Nanobody variants against Aerococcus thioredoxin

The target is thiol reductase thioredoxin from Aerococcus, possibly a single domain of it.

Target sequence: MAYSESEFNEAVEKLNWVNAKDLLSNLDSKEESLVFVGRPTCPYCRKFLPKLIEIIESDDLEIAYLDSTATAESVAIQEFREQAQVATVPALVRIGGEKRLENLGVDSSDSIESIREKIAQ

Starting nanobody, numbered sequentially rather than by an antibody scheme: EVQLVESGGRLVRTGGSLRLSCAASGFTSRRLQRGWFRQAPGKEREVVAAINGILGTTWHADSVKGRFTISRDNAKNTVYLQMNSLKPEDTAVYYCAAGRRDTTDEEDYSYWGQGTQVTVSS

This is the structural model for those sequences.
Amino acid sequence: MAYSESEFNEAVEKLNWVNAKDLLSNLDSKEESLVFVGRPTCPYCRKFLPKLIEIIESDDLEIAYLDSTATAESVAIQEFREQAQVATVPALVRIGGEKRLENLGVDSSDSIESIREKIAQ
Amino acid sequence: EVQLVESGGRLVRTGGSLRLSCAASGFTSRRLQRGWFRQAPGKEREVVAAINGILGTTWHADSVKGRFTISRDNAKNTVYLQMNSLKPEDTAVYYCAAGRRDTTDEEDYSYWGQGTQVTVSS
Repeated sequence: MAYSESEFNEAVEKLNWVNAKDLLSNLDSKEESLVFVGRPTCPYCRKFLPKLIEIIESDDLEIAYLDSTATAESVAIQEFREQAQVATVPALVRIGGEKRLENLGVDSSDSIESIREKIAQ
Repeated sequence: EVQLVESGGRLVRTGGSLRLSCAASGFTSRRLQRGWFRQAPGKEREVVAAINGILGTTWHADSVKGRFTISRDNAKNTVYLQMNSLKPEDTAVYYCAAGRRDTTDEEDYSYWGQGTQVTVSS
């Protein structure tokens, strides 16, 4: 069941927040990070996030949040999305490690198990 | 439950150096935002330095730039504050804190240590 905007805002407080400028500066990190890119005004993001939260809680994952609407960073967000090939949100992006930058290609209609499989690749 | 424990505060002379440590335990996430705050007698608590837990980017207040350095050791789940060229005005109780926001605003930090006293004598 999709979140309301209020439920979305409450849920992202469970994630560690990052900004796009710092993401762009850290693509060569040896440590992998998973980043959820989205916003509360996106109905598809509100459909996706409940499934991601369930995975986070059941699998004890650590996932960062990039707010795609942060106006102070609009240029850096656009550059990050271009490099990561994030044409639409919601997106789940892997940063660092061997691949440096990988859009996992999630979709709001993906099942929880499909999302898990994309994370595990 | 997250618990933060500061250590390393003591009396030092002007111009001296100290390193503060903040060990964290009970973490459900090892990569929380971490910050150092201080409160001098009769003053509001203020942010001194912060480090982003995911990316490791750092921020320092203008009053301490070039003298203080925040750093972290993820293996020990510990952050440090290296304090050099200490001045009497650095005298304060120093607190470490943790939160989920990439921020320097005190109100966005959910977890706090009990503090460690730093006193800089003239």

All structures and binding effects described here are computed, not measured.

1. Q: Is predicted binding enhanced by I54->F in the binder's CDR2? A: No, it is essentially unaltered, and I54 stays. Isoleucine rests against target N16, V18 and A64. Phenylalanine gives up V18 but reaches target S33, E62 and I63, so the ring appears to trade one contact for others without a net gain.

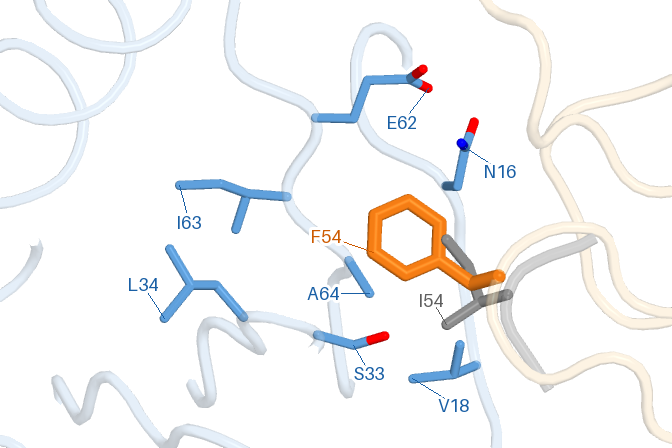
I54->F beside target N16, V18, S33, E62, I63 and A64, with the old side chain gray, the new one orange and target residues blue. In every panel, a dashed line is a polar contact in that particular model; the description keeps to bonds found in a majority of the models.

2. Q: Is R30->H + L55->Q, in CDR1 and CDR2, predicted to be deleterious to binding? A: Yes, deleterious, and neither change is kept. Binder R30 only grazes target E62, whereas L55 nestles among target V18, D22, L23 and N26. The variant cannot be placed reliably. A polar amide may suit that partly hydrophobic patch poorly, but the effects of the two changes cannot be separated.

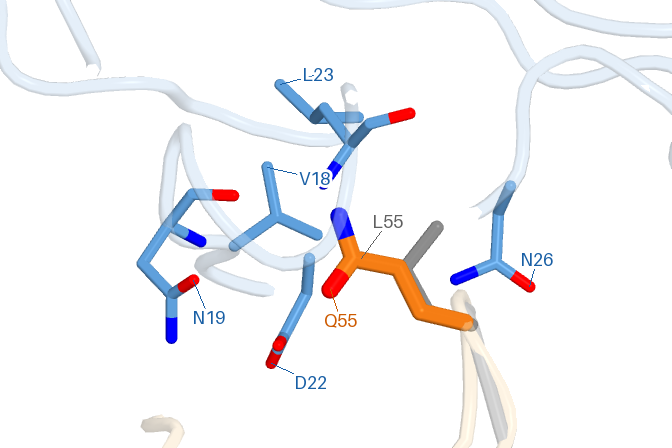
L55->Q laid onto the earlier design's pose, near target V18, D22, L23 and N26.

3. Q: True or false: the I54->W variant is predicted to bind less tightly than the best design so far. A: True, less tightly, so I54 remains. No dependable arrangement replaces isoleucine's fit against target N16, V18 and A64. Since phenylalanine is tolerated, tryptophan's larger ring system may exceed the available room.

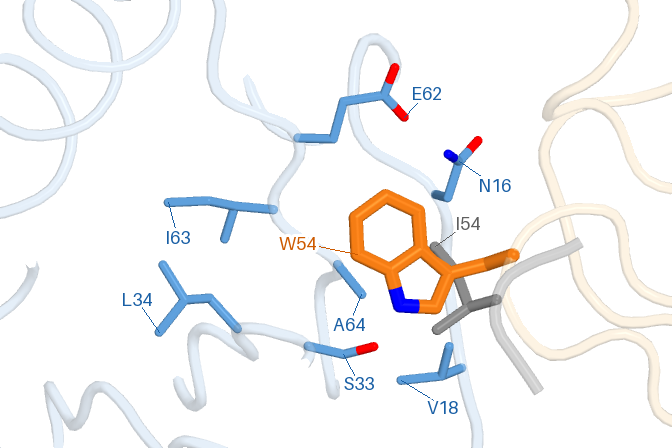
I54->W with target N16, V18, E62 and A64.

4. Q: Is R100->Y in CDR3 likely to make the binder stickier? A: No, it is predicted to be less sticky and is dropped. Arginine lies along target K14 and L15, hydrogen-bonds to N16 and the K14 backbone, and pairs backbone to backbone with W17. Tyrosine leaves the pose uncertain, perhaps because its large, rigid ring cannot reproduce that polar geometry.

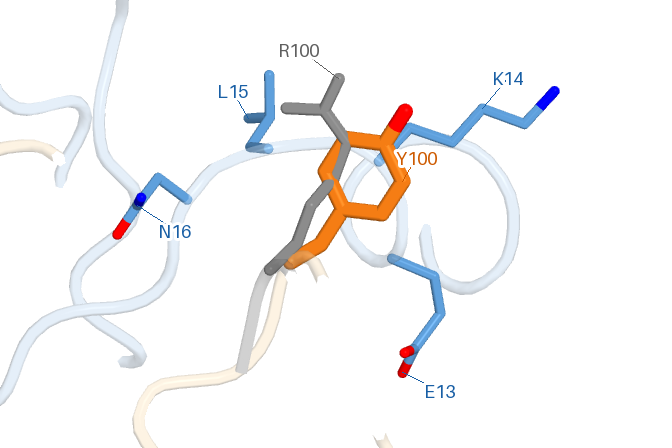
R100->Y with target E13, K14, L15 and N16.

5. Q: Does R101->V in CDR3 show enhanced predicted affinity over the best design so far? A: No, diminished, and R101 stays. Arginine forms a salt bridge with target E13 and leans on target W17. The variant's placement is unclear, but short, uncharged valine cannot supply the ion pair and probably covers less of the ring.

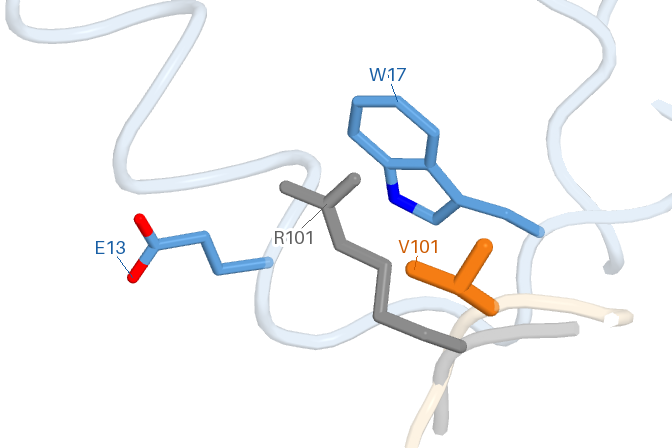
R101->V with target E13 and W17.

6. Q: Does R100->H in CDR3 leave the target bound more firmly in the prediction? A: Yes, more firmly, and this becomes the best design so far. Histidine preserves arginine's contacts with target K14, L15, N16 and W17, adding packing against E13 and a hydrogen bond to the L15 backbone. A compact polar ring seems well matched to the backbone groups where this target helix gives way to a loop.

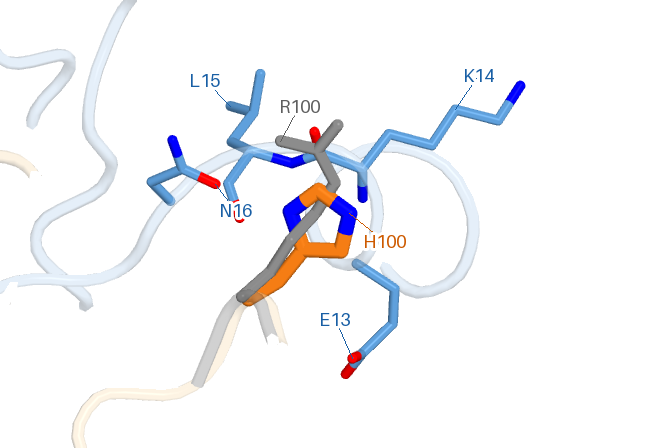
R100->H with target E13, K14, L15 and N16.

7. Q: Is modelled binding enhanced by R31->I + L32->G in CDR1? A: No, it is greatly diminished, and both changes are discarded. Binder R31 hydrogen-bonds to target S33, bonds through its backbone to N16 and lies against E62, while binder L32 merely brushes target N16. No trustworthy pose emerges. Losing the positive side chain, loosening the loop with glycine, or both could be responsible.

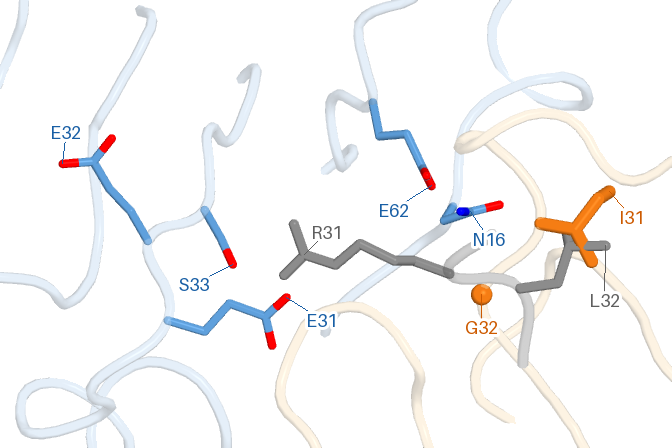
R31->I + L32->G laid onto the earlier design's pose, near target N16, E31, S33 and E62.

8. Q: Is T57->Y in CDR2 expected to be deleterious to binding? A: Yes, severely, so T57 is retained. Threonine sits against target D22 and hydrogen-bonds to target N26. The variant has no reliable pose. Tyrosine also has a hydroxyl, but carries it much farther out on a ring that may crowd the target helix.

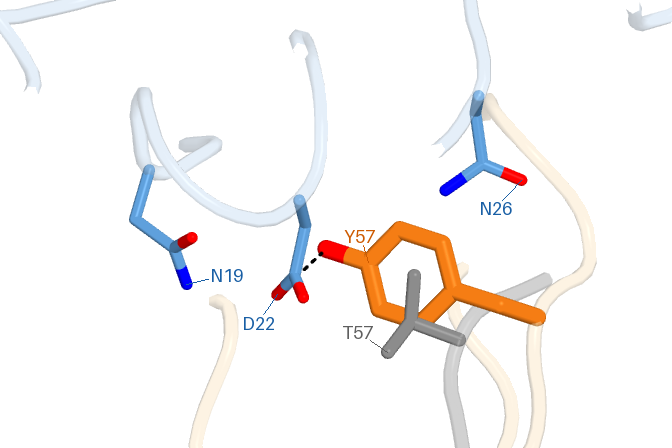
T57->Y with target N19, D22 and N26.

9. Q: True or false: the CDR3 variant R101->D is computed to bind less tightly than the best design so far. A: True, far less tightly, and it is set aside. Its geometry is unresolved, but aspartate would replace the salt bridge to target E13 with like-charge repulsion and offer little surface to target W17. Together with the valine result, this suggests a need for length and positive charge.

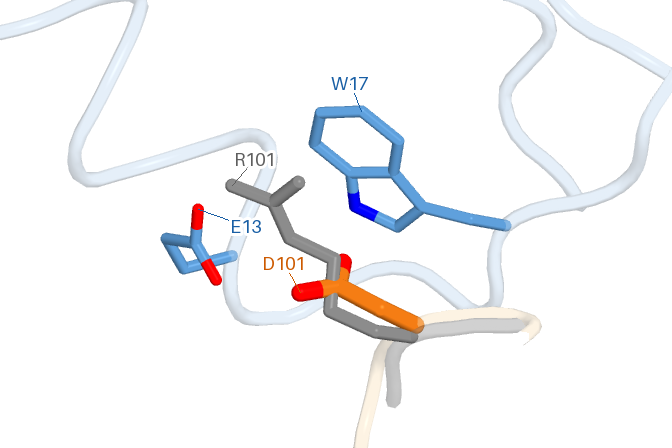
R101->D laid onto the earlier design's pose, near target E13 and W17.

10. Q: Is H100->I in CDR3 likely to make the binder stickier? A: No, it is predicted to be much less sticky, and H100 stays. Histidine hydrogen-bonds to target N16 and the backbones of K14 and L15. Isoleucine's side chain cannot form such bonds, a plausible cause, although the new contacts cannot be assigned.

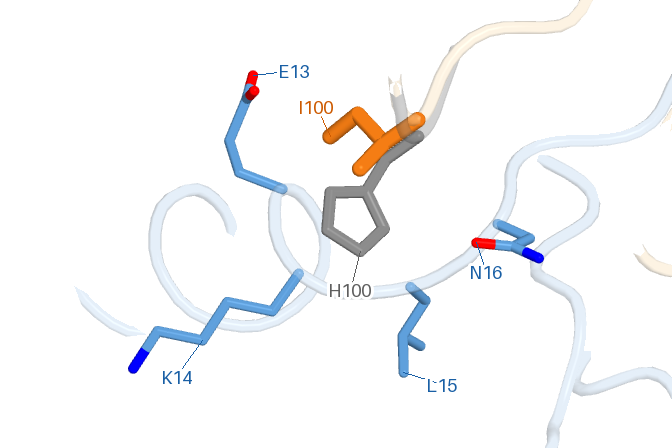
H100->I with target E13, K14, L15 and N16.

11. Q: Does R31->Y in CDR1 show enhanced computed affinity over the best design so far? A: No, it is sharply diminished, and the change is dropped. Arginine's contacts with target N16, S33 and E62 give way to an uncertain pose. With target E31 and E62 nearby, a neutral aromatic ring is probably a poor substitute for a flexible positive side chain.

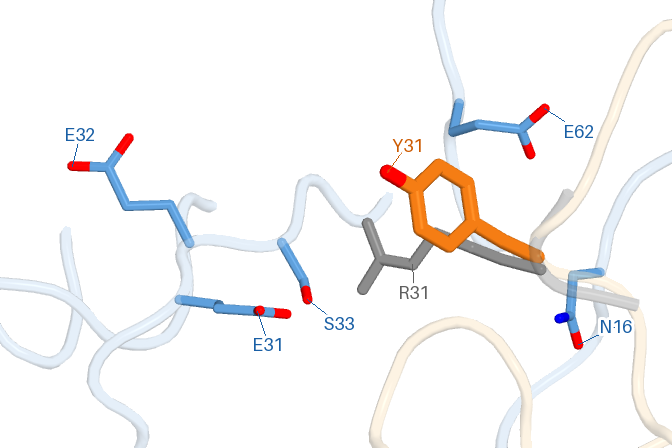
R31->Y with target N16, E31, S33 and E62.

12. Q: Is R31->T expected to leave the target bound more firmly? A: No, far less firmly, so it is not kept. The model cannot settle what replaces arginine's contacts with target S33 and E62. Threonine is small and polar, which suggests that avoiding bulk and offering a hydroxyl do not make up for lost reach and charge.

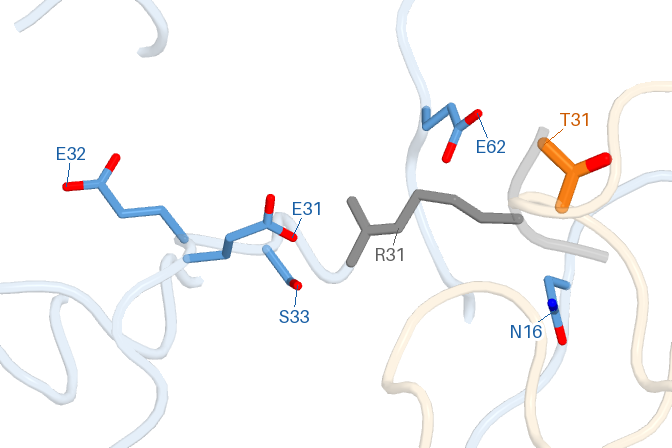
R31->T with target N16, E31, S33 and E62.

13. Q: Is predicted binding enhanced by R31->K + D105->L, in CDR1 and CDR3? A: Yes, enhanced, and both changes are carried forward. Lysine keeps the backbone hydrogen bond to target N16 and the packing against E62, while exchanging the bond to S33 for a salt bridge with target E31. Binder position 105 has no lasting target contact as either residue. The salt bridge is a plausible contributor, but neither change is tested alone.

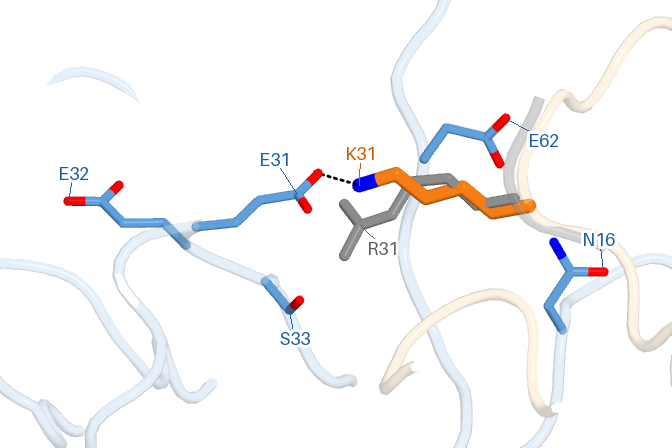
R31->K with target N16, E31, S33 and E62.

14. Q: Is H100->Q in CDR3 deleterious to modelled binding? A: Yes, strongly, and H100 remains. Histidine combines packing on target E13, K14 and L15 with hydrogen bonds along that stretch, whereas glutamine yields no convincing placement. Polarity alone seems insufficient, and the shape that presents the bonding groups probably matters too.

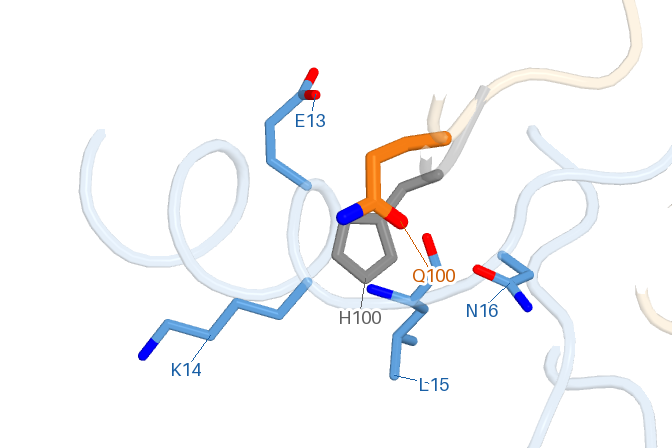
H100->Q with target E13, K14, L15 and N16.

15. Q: True or false: the CDR1 variant L32->P is predicted to bind less tightly than the best design so far. A: False; predicted binding is roughly equal, and proline is not adopted. Both residues only skim target N16. Elsewhere, binder I54 gains contact with target E62, while binder H100 loses its hydrogen bonds to the target K14 and L15 backbones. These shifts may offset each other.

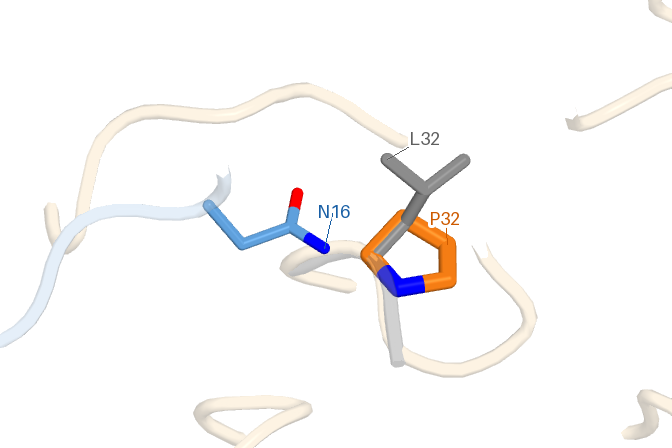
L32->P with target N16.

16. Q: Is I54->V + H100->R, in CDR2 and CDR3, likely to make the binder stickier? A: No, predicted binding is about unchanged, and the pair is not kept. Valine holds on to target V18 and A64 but loses N16. Arginine retains most of histidine's contacts, though it hydrogen-bonds to the backbone of target E13 instead of L15 and no longer packs against E13. Histidine outperforms arginine in design 6, so valine or the intervening changes may compensate here.

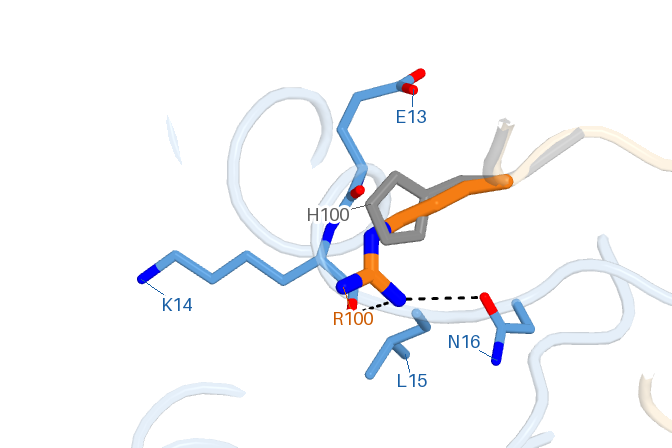
H100->R with target E13, K14, L15 and N16.

17. Q: Does H100->W in CDR3 show enhanced predicted affinity over the best design so far? A: No, it is greatly diminished, and histidine stays. The fit along target E13 through W17 is replaced by a poorly defined pose. As with tyrosine, a large aromatic side chain may be too bulky to sit close to the target backbone.

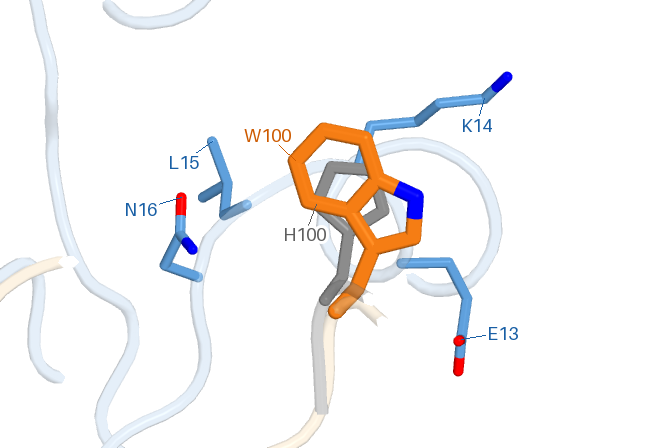
H100->W with target E13, K14, L15 and N16.

18. Q: Does L32->M in CDR1 leave the target bound more firmly in the model? A: Yes, more firmly, and the change is kept. Methionine, like leucine, makes only glancing contact with target N16. Binder I54 gains packing against target E62, but binder R30 loses a backbone hydrogen bond to that residue, and H100 loses its bonds to the target K14 and L15 backbones. Proline produces similar shifts without a gain, so the contacts do not explain this result.

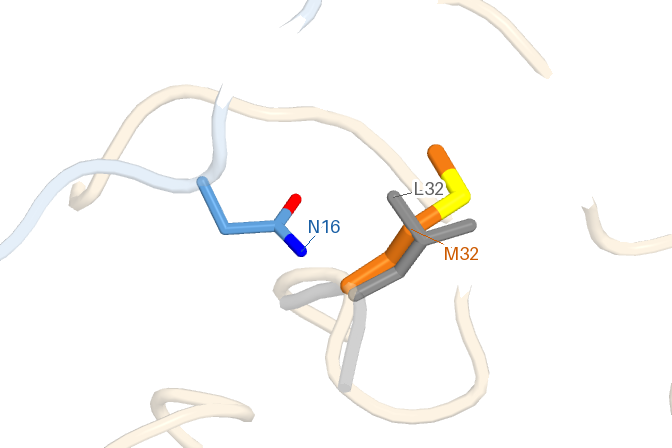
L32->M with target N16.

The best design overall is design 18, carrying R31->K + L32->M + R100->H + D105->L. It is predicted to bind far better than the start, with moderate confidence in its modelled interface.

Final sequence: EVQLVESGGRLVRTGGSLRLSCAASGFTSRKMQRGWFRQAPGKEREVVAAINGILGTTWHADSVKGRFTISRDNAKNTVYLQMNSLKPEDTAVYYCAAGHRDTTLEEDYSYWGQGTQVTVSS

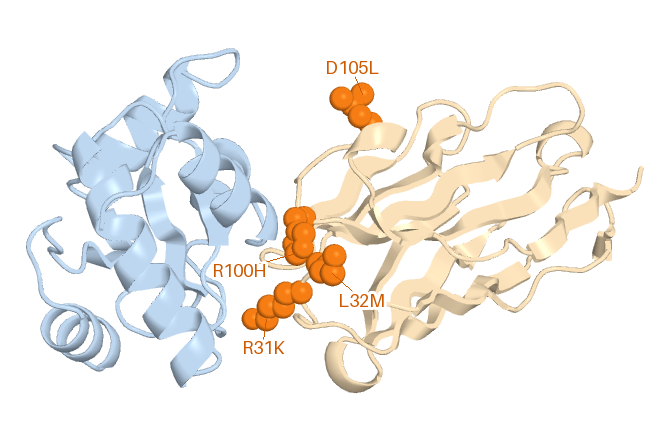
The final complex, with the target pale blue, the binder pale orange and side chains that differ from the start as orange spheres.

The predictions favor a binder that engages the target from E13 to N26 and meets the nearby glutamates with long, positive side chains. In CDR3, that means histidine at 100, with arginine the only tolerated alternative among those tried, and arginine at 101 to pair with target E13 and lie against W17. In CDR1, it means lysine or arginine at 31, near target E31 and E62. Methionine is favored at 32 despite little direct contact.

In CDR2, the predictions favor a hydrophobic residue no larger than phenylalanine at 54, beside target V18 and A64, and a small polar one at 57, beside target D22. Leucine at 55 appears to suit target V18 and L23, though it is changed only as part of a pair. Binder S29, N52 and D102 supply further hydrogen bonds whose importance is untested. The changes to avoid are those that remove the positive charge at 31 or 101, put tryptophan at 54 or tyrosine at 57, or place a large aromatic, isoleucine or glutamine at 100.